Redesigning a minibinder against the mannose PTS EIIA domain

The starting design was an 81-residue minibinder that met its target with two helices and the long loop between them. The target was the EIIA type-4 domain of the mannose-specific PTS EIIAB component from Escherichia coli O157:H7. All structures, and all effects of changes on binding, were computed rather than measured.

Target sequence: TIAIVIGTHGWAAEQLLKTAEMLLGEQENVGWIDFVPGENAETLIEKYNAQLAKLDTTKGVLFLVDTWGGSPFNAASRIVVDKEHYEVIAGVNIPMLVETLMARDDDPSFDELVALAVETGRE

Starting binder: QDYDAQLARIDAELAVLNAQLEGFRRAIQPGDGNPNVFQLFKPPLPPGITHEDILAVLNAKDAAEQRREAVQAEKEEAERQ

In silico complex, binder last:
């Protein structure tokens, strides 16, 4: 499956995943990080990389983060730049996460999954 | 040390950087749907904007935030003494 990594300010990322799993059942190949006081983009890159080391990234990696321009977005952008089948989308919410995880199970192309995530998050 | 003056200068820098980021978001965000949803790397960028420009502003913001945390920590240590 395509790897999904959730990054948010504070502790929301784990709760988003738990909420999605309440609706969908346990999800494999998903990681998450917090962004808490004292951290910066460099520490977040380290945390993202630690998550990626536990995941299967061979079909690509989609970062879902909370806000444009925040540190979770910045750190993910530094990982994504110039990598094929890597992307970051800001604006993660429950509909985006749930629909993306459901669609992932149908083995879509990376570009198809990214387009779906953007479309459902904007609805 | 005048920590409040240092923090004010950094906050002014951050305000400029955040305004630049908002300008980028508005220039490249689709006009419908949830305005908070944003995808950076797959959509084509408008003329005159590059990913390098955006990453440079993001990096400058992170560096300014790190400087702000350092000054704030120095201020708090000085206040404890």
């Amino acid at each position: 499956t395509i790897a999904i990594v959730i990054g948010t300010h504070g502790w929301a990322a784990e709760q988003l995943l738990k909420t999605a799993e309440m609706l969908l059942g346990e999800q494999e190949n998903v990681g998450w990080i917090d962004f808490v006081p004292g951290e910066n983009a460099e520490t977040l890159i380290e945390k993202y990389n630690a998550q990626l080391a536990k995941l299967d990234t061979t079909k690509g990696v989609l970062f879902l983060v909370d806000t444009w321009g925040g540190s979770p977005f910045n750190a993910a952008s530094r990982i994504v730049v110039d990598k094929e089948h890597y992307e970051v989308i800001a604006g993660v919410n429950i509909p985006m996460l749930v629909e993306t995880l459901m669609a992932r199970d149908d083995d879509p192309s990376f570009d198809e999954l990214v387009a779906l995530a953007v479309e459902t998050g904007r609805e | 040390q005048d920590y409040d003056a240092q923090l004010a200068r950094i906050d002014a820098e951050l305000a400029v950087l955040n305004a630049q980021l908002e300008g980028f978001r508005r220039a490249i965000q689709p006009g419908d749907g949830n305005p908070n949803v944003f995808q950076l790397f797959k959509p084509p960028l408008p003329p005159g904007i590059t990913h390098e420009d955006i990453l440079a502003v993001l990096n400058a913001k992170d560096a300014a935030e790190q400087r702000r945390e350092a000054v704030q920590a120095e201020k708090e240590e000085a206040e404890r003494q």

On helix 1, binder L21 and R25 lay against target W68. The binder loop ran along a target strand, with a backbone hydrogen bond between binder F38 and target A90. Helix 2 crossed the target helix bearing F73, N74 and S77 and reached target N40 and A41. Each variant was made from the parent sequence, meaning the best design at that point.

Variant 1 combined G33→W and F41→H in the loop. G33 had grazed target R122, while F41 had rested on target S77, V80, V81 and V88. The pair was predicted to be harmless but no help, and was not kept. W33 found no lasting contact. H41 stayed against target V80 and V81 and hydrogen-bonded to the V80 backbone, which may have offset the lost hydrophobic packing.

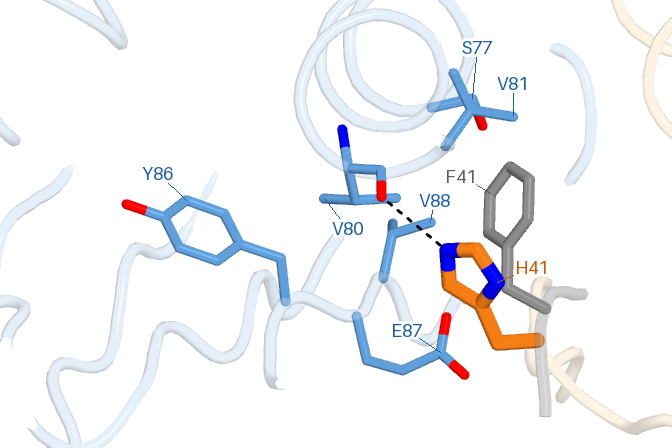
F41→H near target V80, V81 and E87, with the old side chain gray, the new one orange and target residues blue. Throughout, dashed lines are the polar contacts of just the one model drawn; the text goes by what most predictions agree on, which may be fewer bonds.

Variant 2 made L55→F and Q66→F on helix 2. L55 had touched target S77 and V81, and Q66 had touched target N40. It scored far above the starting design and became the parent sequence. Both rings kept those contacts, with F55 also reaching target R78 and F66 target E39, and binder N59 gained a hydrogen bond to target N74. The broad rings probably covered more surface, including the carbon stems of charged side chains, though neither change was tested alone.

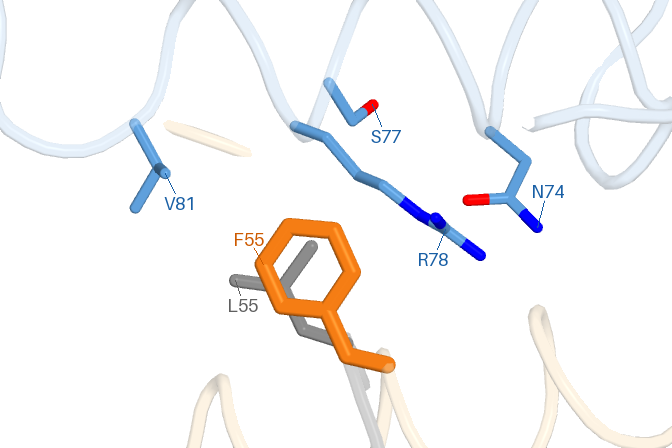
L55→F with target N74, S77, R78 and V81.

Variant 3 carried D32→S, at a loop residue that had formed a salt bridge with target R122. Predicted binding was essentially unchanged, and the parent sequence stayed. S32 only brushed the arginine, suggesting that the bridge had been worth little, as is common for charge pairs exposed to water.

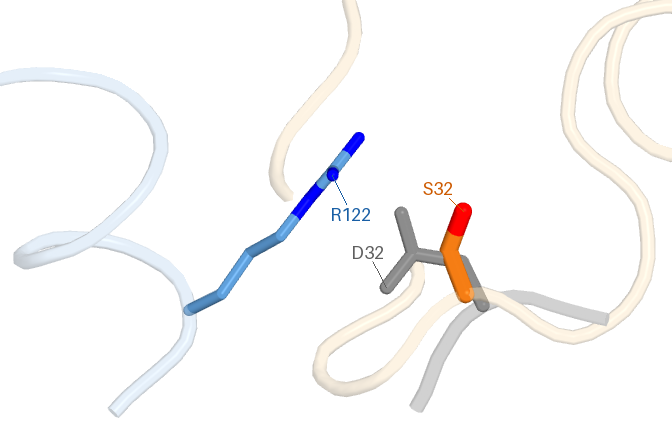
D32→S beside target R122.

Variant 4 paired D32→S with N36→E. D32 had bridged to target R122, and N36, also in the loop, had skimmed target A90 and G91. This variant scored slightly above the parent sequence, and both changes were carried forward. S32 had no persistent contact and E36 remained peripheral. Comparison with variant 3 pointed to E36 or the combination, but the contacts did not explain the small gain.

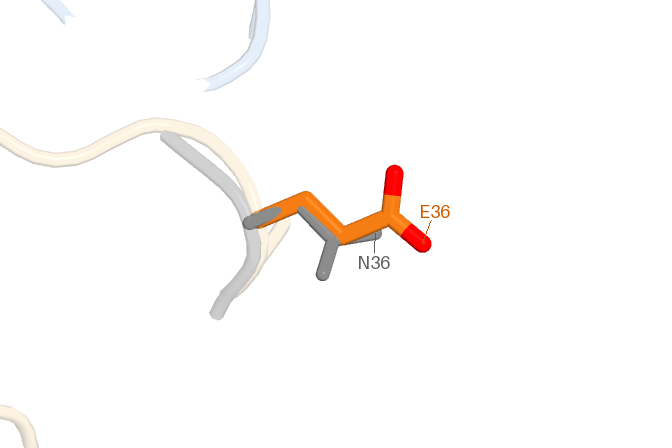
N36→E, with no target residue near enough to draw.

Variant 5 introduced N59→E on helix 2, where the asparagine had hydrogen-bonded to target N74. The change was predicted to impair binding and was dropped. E59 formed a salt bridge with target R78 instead, and binder L58 lost its packing against target N74. A neutral amide, able to donate and accept hydrogen bonds, seemed to suit this spot better than a charge.

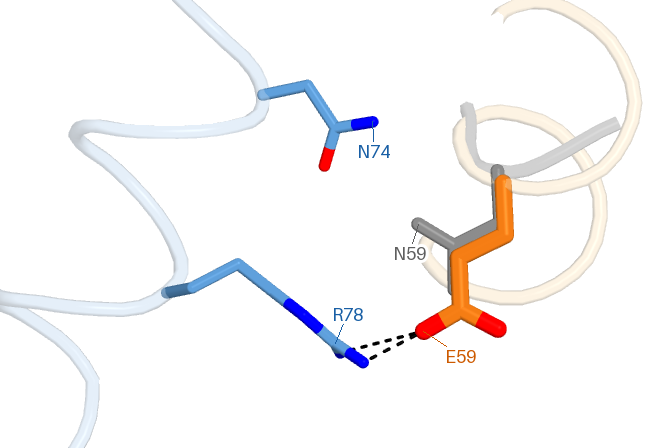
N59→E with target N74 and R78.

Variant 6 made L21→M on helix 1 and L40→Y in the loop. L21 had leaned on target W68, and L40 on target F73. It scored below the parent sequence. M21 kept the leucine's contacts, while Y40 spread across target W68, F73, S77 and V88. Binder Q29 and N34 lost hydrogen bonds to target R122 and G121, respectively. The tyrosine may have shifted the loop, but the methionine could also have carried the cost.

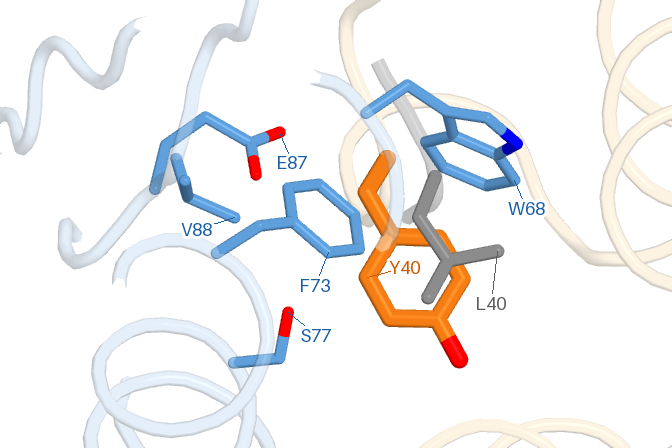
L40→Y among target W68, F73, S77 and V88.

Variant 7 combined Q29→D in the loop with F66→L on helix 2. Q29 had hydrogen-bonded to target R122, and F66 had covered target E39 and N40. Together they were predicted to diminish binding. D29 made a salt bridge with target R122, L66 touched only target N40, and binder E69 came away from target P37. Reduced coverage at this end of helix 2 was a plausible cause, though inseparable from the new charge.

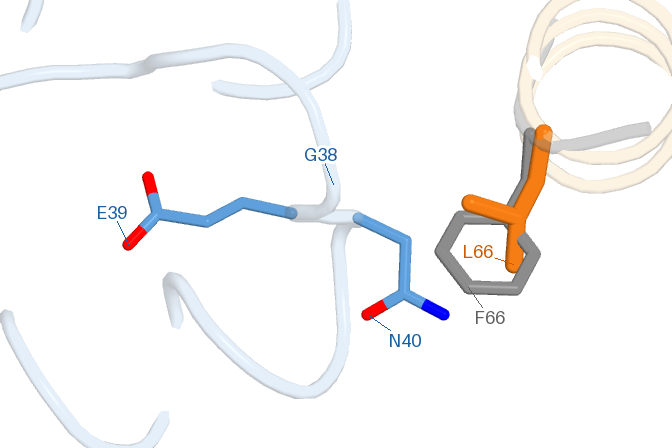
F66→L with target G38, E39 and N40.

Variant 8 was D62→S on helix 2. The aspartate had sat against target N40 and A41, hydrogen-bonding to the A41 backbone and to target S71. The variant scored far below the parent sequence. S62 bonded to target S71 and N74 but no longer reached N40 or A41. Serine was probably too short to link the two target segments, and it lacked the charge that makes a carboxylate a good partner for a backbone NH.

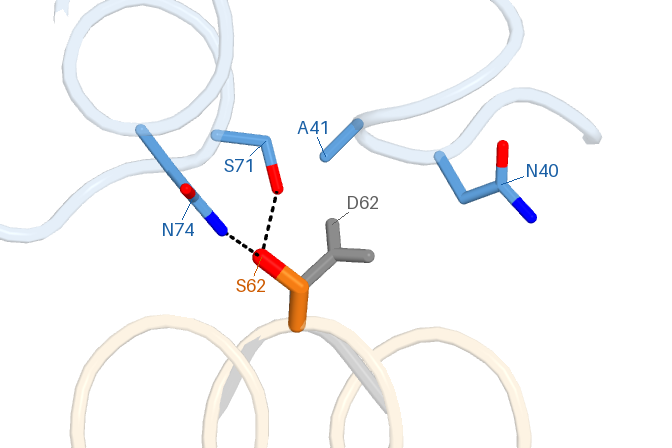
D62→S with target N40, A41, S71 and N74.

Variant 9 tested K42→G, at a loop lysine that by then made only glancing contact with target E87. The change was predicted to be slightly helpful and entered the parent sequence. G42 was just as marginal a contact, but binder Q39 regained packing on target E87, and binder F55 on target V81. Glycine's backbone freedom may have let the nearby interface settle.

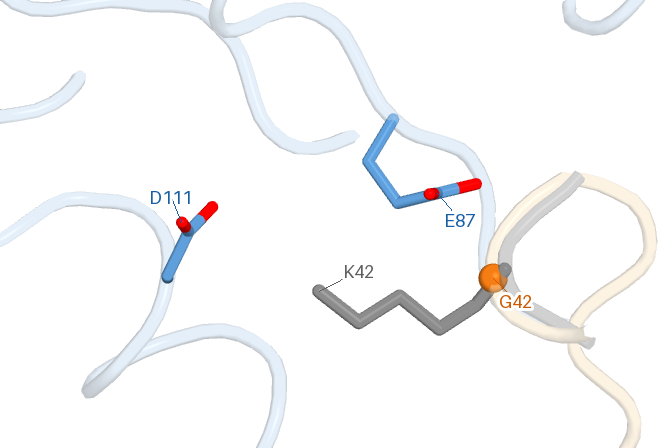
K42→G near target E87 and D111.

Variant 10 made D62→Q, replacing the aspartate that linked target S71 to the A41 backbone. It was predicted to destabilize the complex severely. Q62 kept the bond to target A41 but lost the one to S71, while binder F55 and N59 also gave up contacts. The longer, neutral side chain probably could not satisfy both partners and nudged helix 2 out of place.

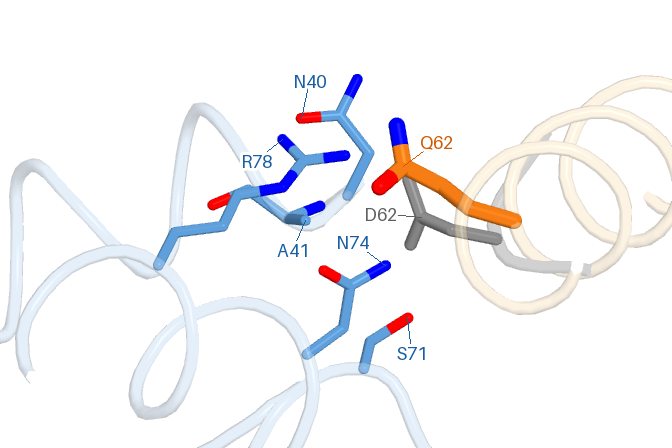
D62→Q with target N40, A41, S71 and N74.

Variant 11 combined I54→Y and D62→H on helix 2. I54 had lain at the fringe of target W68, and D62 had bonded to target A41 and S71. It scored far below the parent sequence. The binder could not be placed reliably, so no new contacts could be read. Loss of the aspartate fitted the earlier results, although the tyrosine may have contributed.

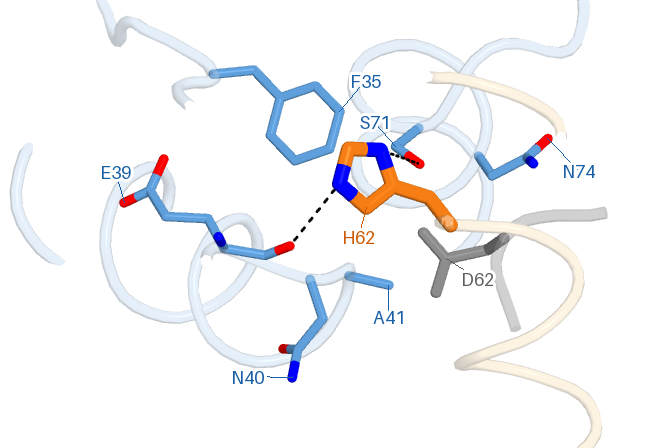
D62→H near target N40, A41, S71 and N74.

Variant 12 carried L21→I. The leucine had rested against target W68 and hydrogen-bonded to it through its own backbone. This change was predicted to be harmful. I21 kept both interactions and added target G69, but binder L58 left target F73, and binder F55 and N59 left target R78. Branching close to the backbone may have altered how the helices sat together on the target.

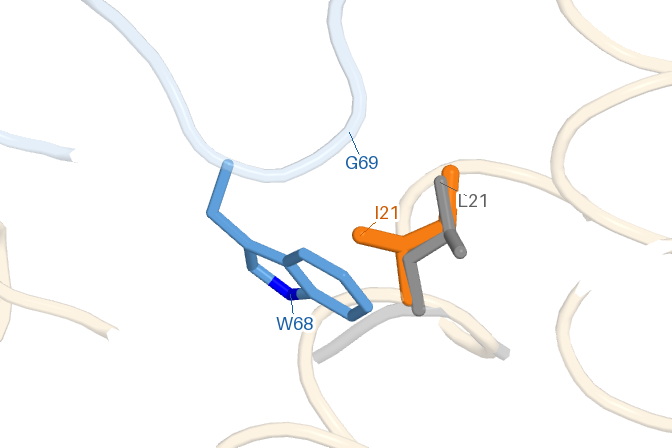
L21→I beside target W68 and G69.

Variant 13 made F55→Q and N59→D. F55 had lain across target S77, R78 and V81, and N59 had hydrogen-bonded to target N74 and R78. The pair was predicted to impair binding greatly, and no dependable bound arrangement emerged. Removing a ring and a hydrogen-bond donor from adjacent turns presumably undermined the contact with the target helix, though their shares were unknown.

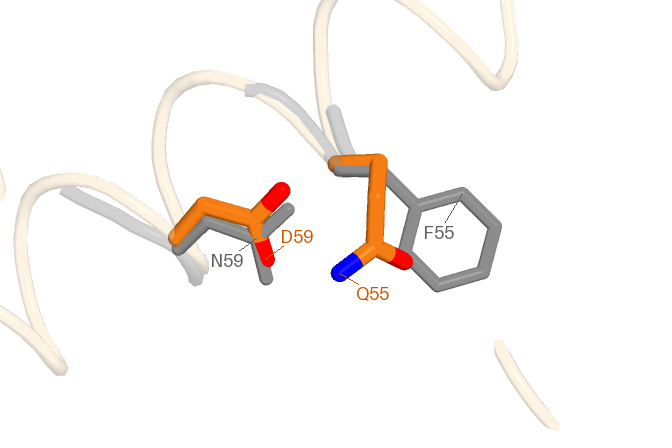
F55→Q and N59→D, with the old binder laid onto the new pose and no target residue near enough to draw.

Variant 14 put L21→W at the helix 1 contact with target W68. It scored far below the parent sequence. W21 touched target W68, G69 and F73 and hydrogen-bonded to the W68 backbone, yet binder Q29, N34 and N59 each lost a hydrogen bond. As with isoleucine, a different shape here appeared to gain local contact at the expense of the wider fit.

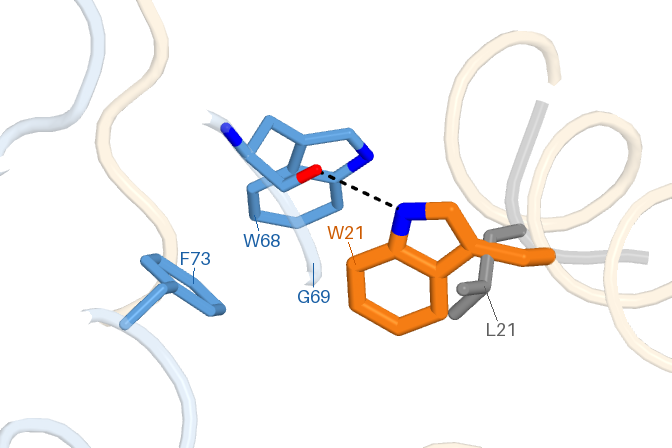
L21→W with target W68, G69 and F73.

Variant 15 was G33→Q, at the loop glycine on the edge of target R122. It scored level with the parent sequence and was not adopted. Q33 made no stable contact, and binder Q29, N34 and V37 lost interactions with target R122. Like the earlier tryptophan, the glutamine probably faced solvent.

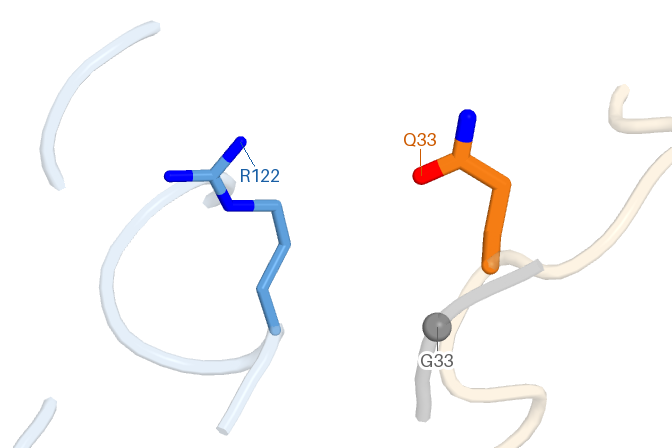
G33→Q near target R122.

Variant 16 paired N59→D with D62→H. N59 had bonded to target N74 and R78, and D62 to target A41 and S71. The changes were predicted to diminish binding sharply. D59 formed a salt bridge with target R78, and H62 hydrogen-bonded to target A41, S71 and N74, while binder L58 and F66 each lost an interaction. The bulkier, mostly neutral histidine may have been a poor substitute for a carboxylate despite these bonds, but an acid at position 59 had also fared poorly before.

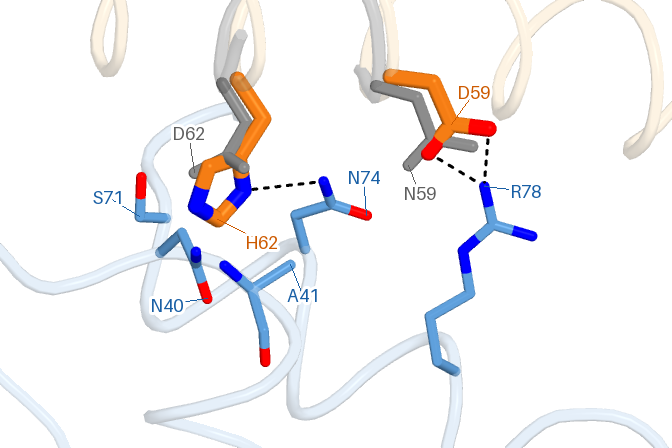
D62→H and N59→D with target N40, A41, S71, N74 and R78.

Variant 17 made F55→Q and F66→S. F55 had covered target S77, R78 and V81, and F66 target E39 and N40. It scored far below the parent sequence, and the binder's position on the target was left uncertain. The result agreed with variant 2 in suggesting that one or both sites benefited from a large nonpolar face.

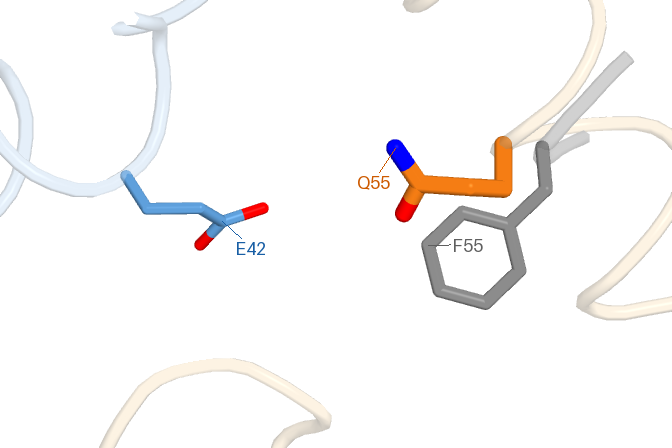
F55→Q near target E42, with the old binder laid onto the new pose.

Variant 18 combined E36→N in the loop with E69→Q on helix 2. E36 had scarcely met target A90 and G91, while E69 had touched target P37 and bonded to the G38 backbone. The pair was predicted to be harmless, without a gain, so the parent sequence stood. N36 stayed peripheral, and Q69 bonded to the backbone of target G38 and E39. Neither charge seemed essential, which argued against reading much into variant 4.

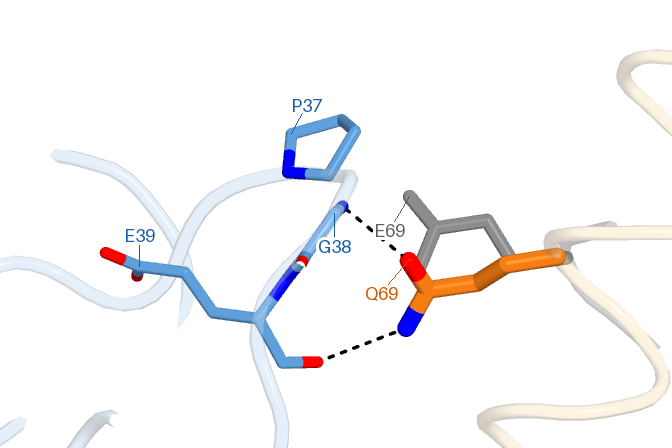
E69→Q with target P37, G38 and E39.

Variant 19 introduced Q39→V in the loop. The glutamine had hydrogen-bonded to target E87 and lain against both it and target V118. The change was predicted to destabilize the complex greatly. V39 kept that packing and added target I89, but could not make the hydrogen bond, and binder N59, F66 and E69 lost contacts. Covering a carboxylate without offering it a donor was a likely penalty.

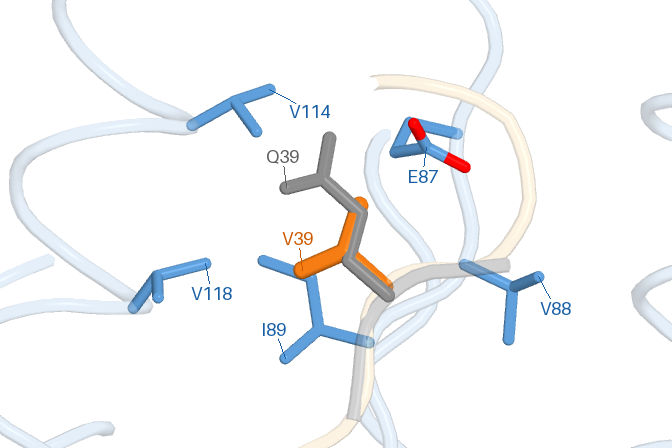
Q39→V with target E87, I89 and V118.

The best design was variant 9, carrying D32→S, N36→E, K42→G, L55→F and Q66→F. It scored far above the starting design, and its interface was predicted with confidence.

Final binder: QDYDAQLARIDAELAVLNAQLEGFRRAIQPGSGNPEVFQLFGPPLPPGITHEDIFAVLNAKDAAEFRREAVQAEKEEAERQ

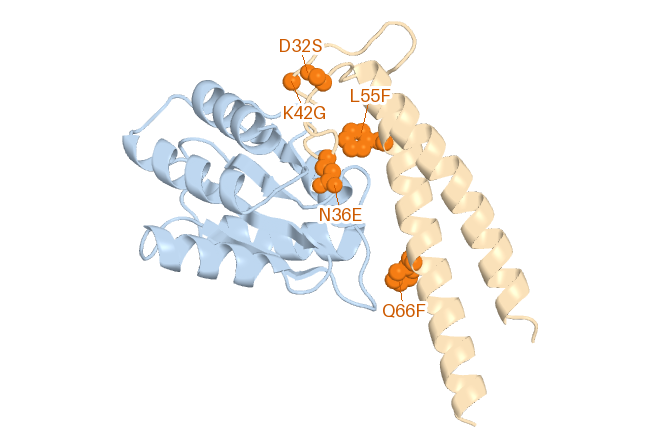
The final complex, with the target pale blue, the binder pale orange and side chains that differ from the start as orange spheres.

Taken together, the predictions favored a helix 2 with aromatic rings flanking a precise polar center. Binder F55, over target S77, R78 and V81, and binder F66, over target E39 and N40, jointly gave the only large gain. Between them, binder L58 lay on target F73, position 59 did best as a neutral amide facing target N74 and R78, and position 62 as an aspartate linking target S71 to the A41 backbone. Every variant lacking that aspartate scored far lower. Elsewhere, the predictions favored leucine at binder position 21 against target W68, and a hydrogen-bonding glutamine at position 39 for target E87. Binder V37, F38, L40 and F41 supplied the loop's nonpolar contacts, although histidine was tolerated at 41.

Binder positions 32, 33, 36, 42 and 69 accepted the changes tried. The predictions argued against acids at binder position 59, a β-branched or bulky residue at 21, valine at 39, and trading the two helix 2 rings for polar side chains. They also gave no reason to chase extra contacts or salt bridges, which often appeared in lower-scoring variants as interactions elsewhere came apart.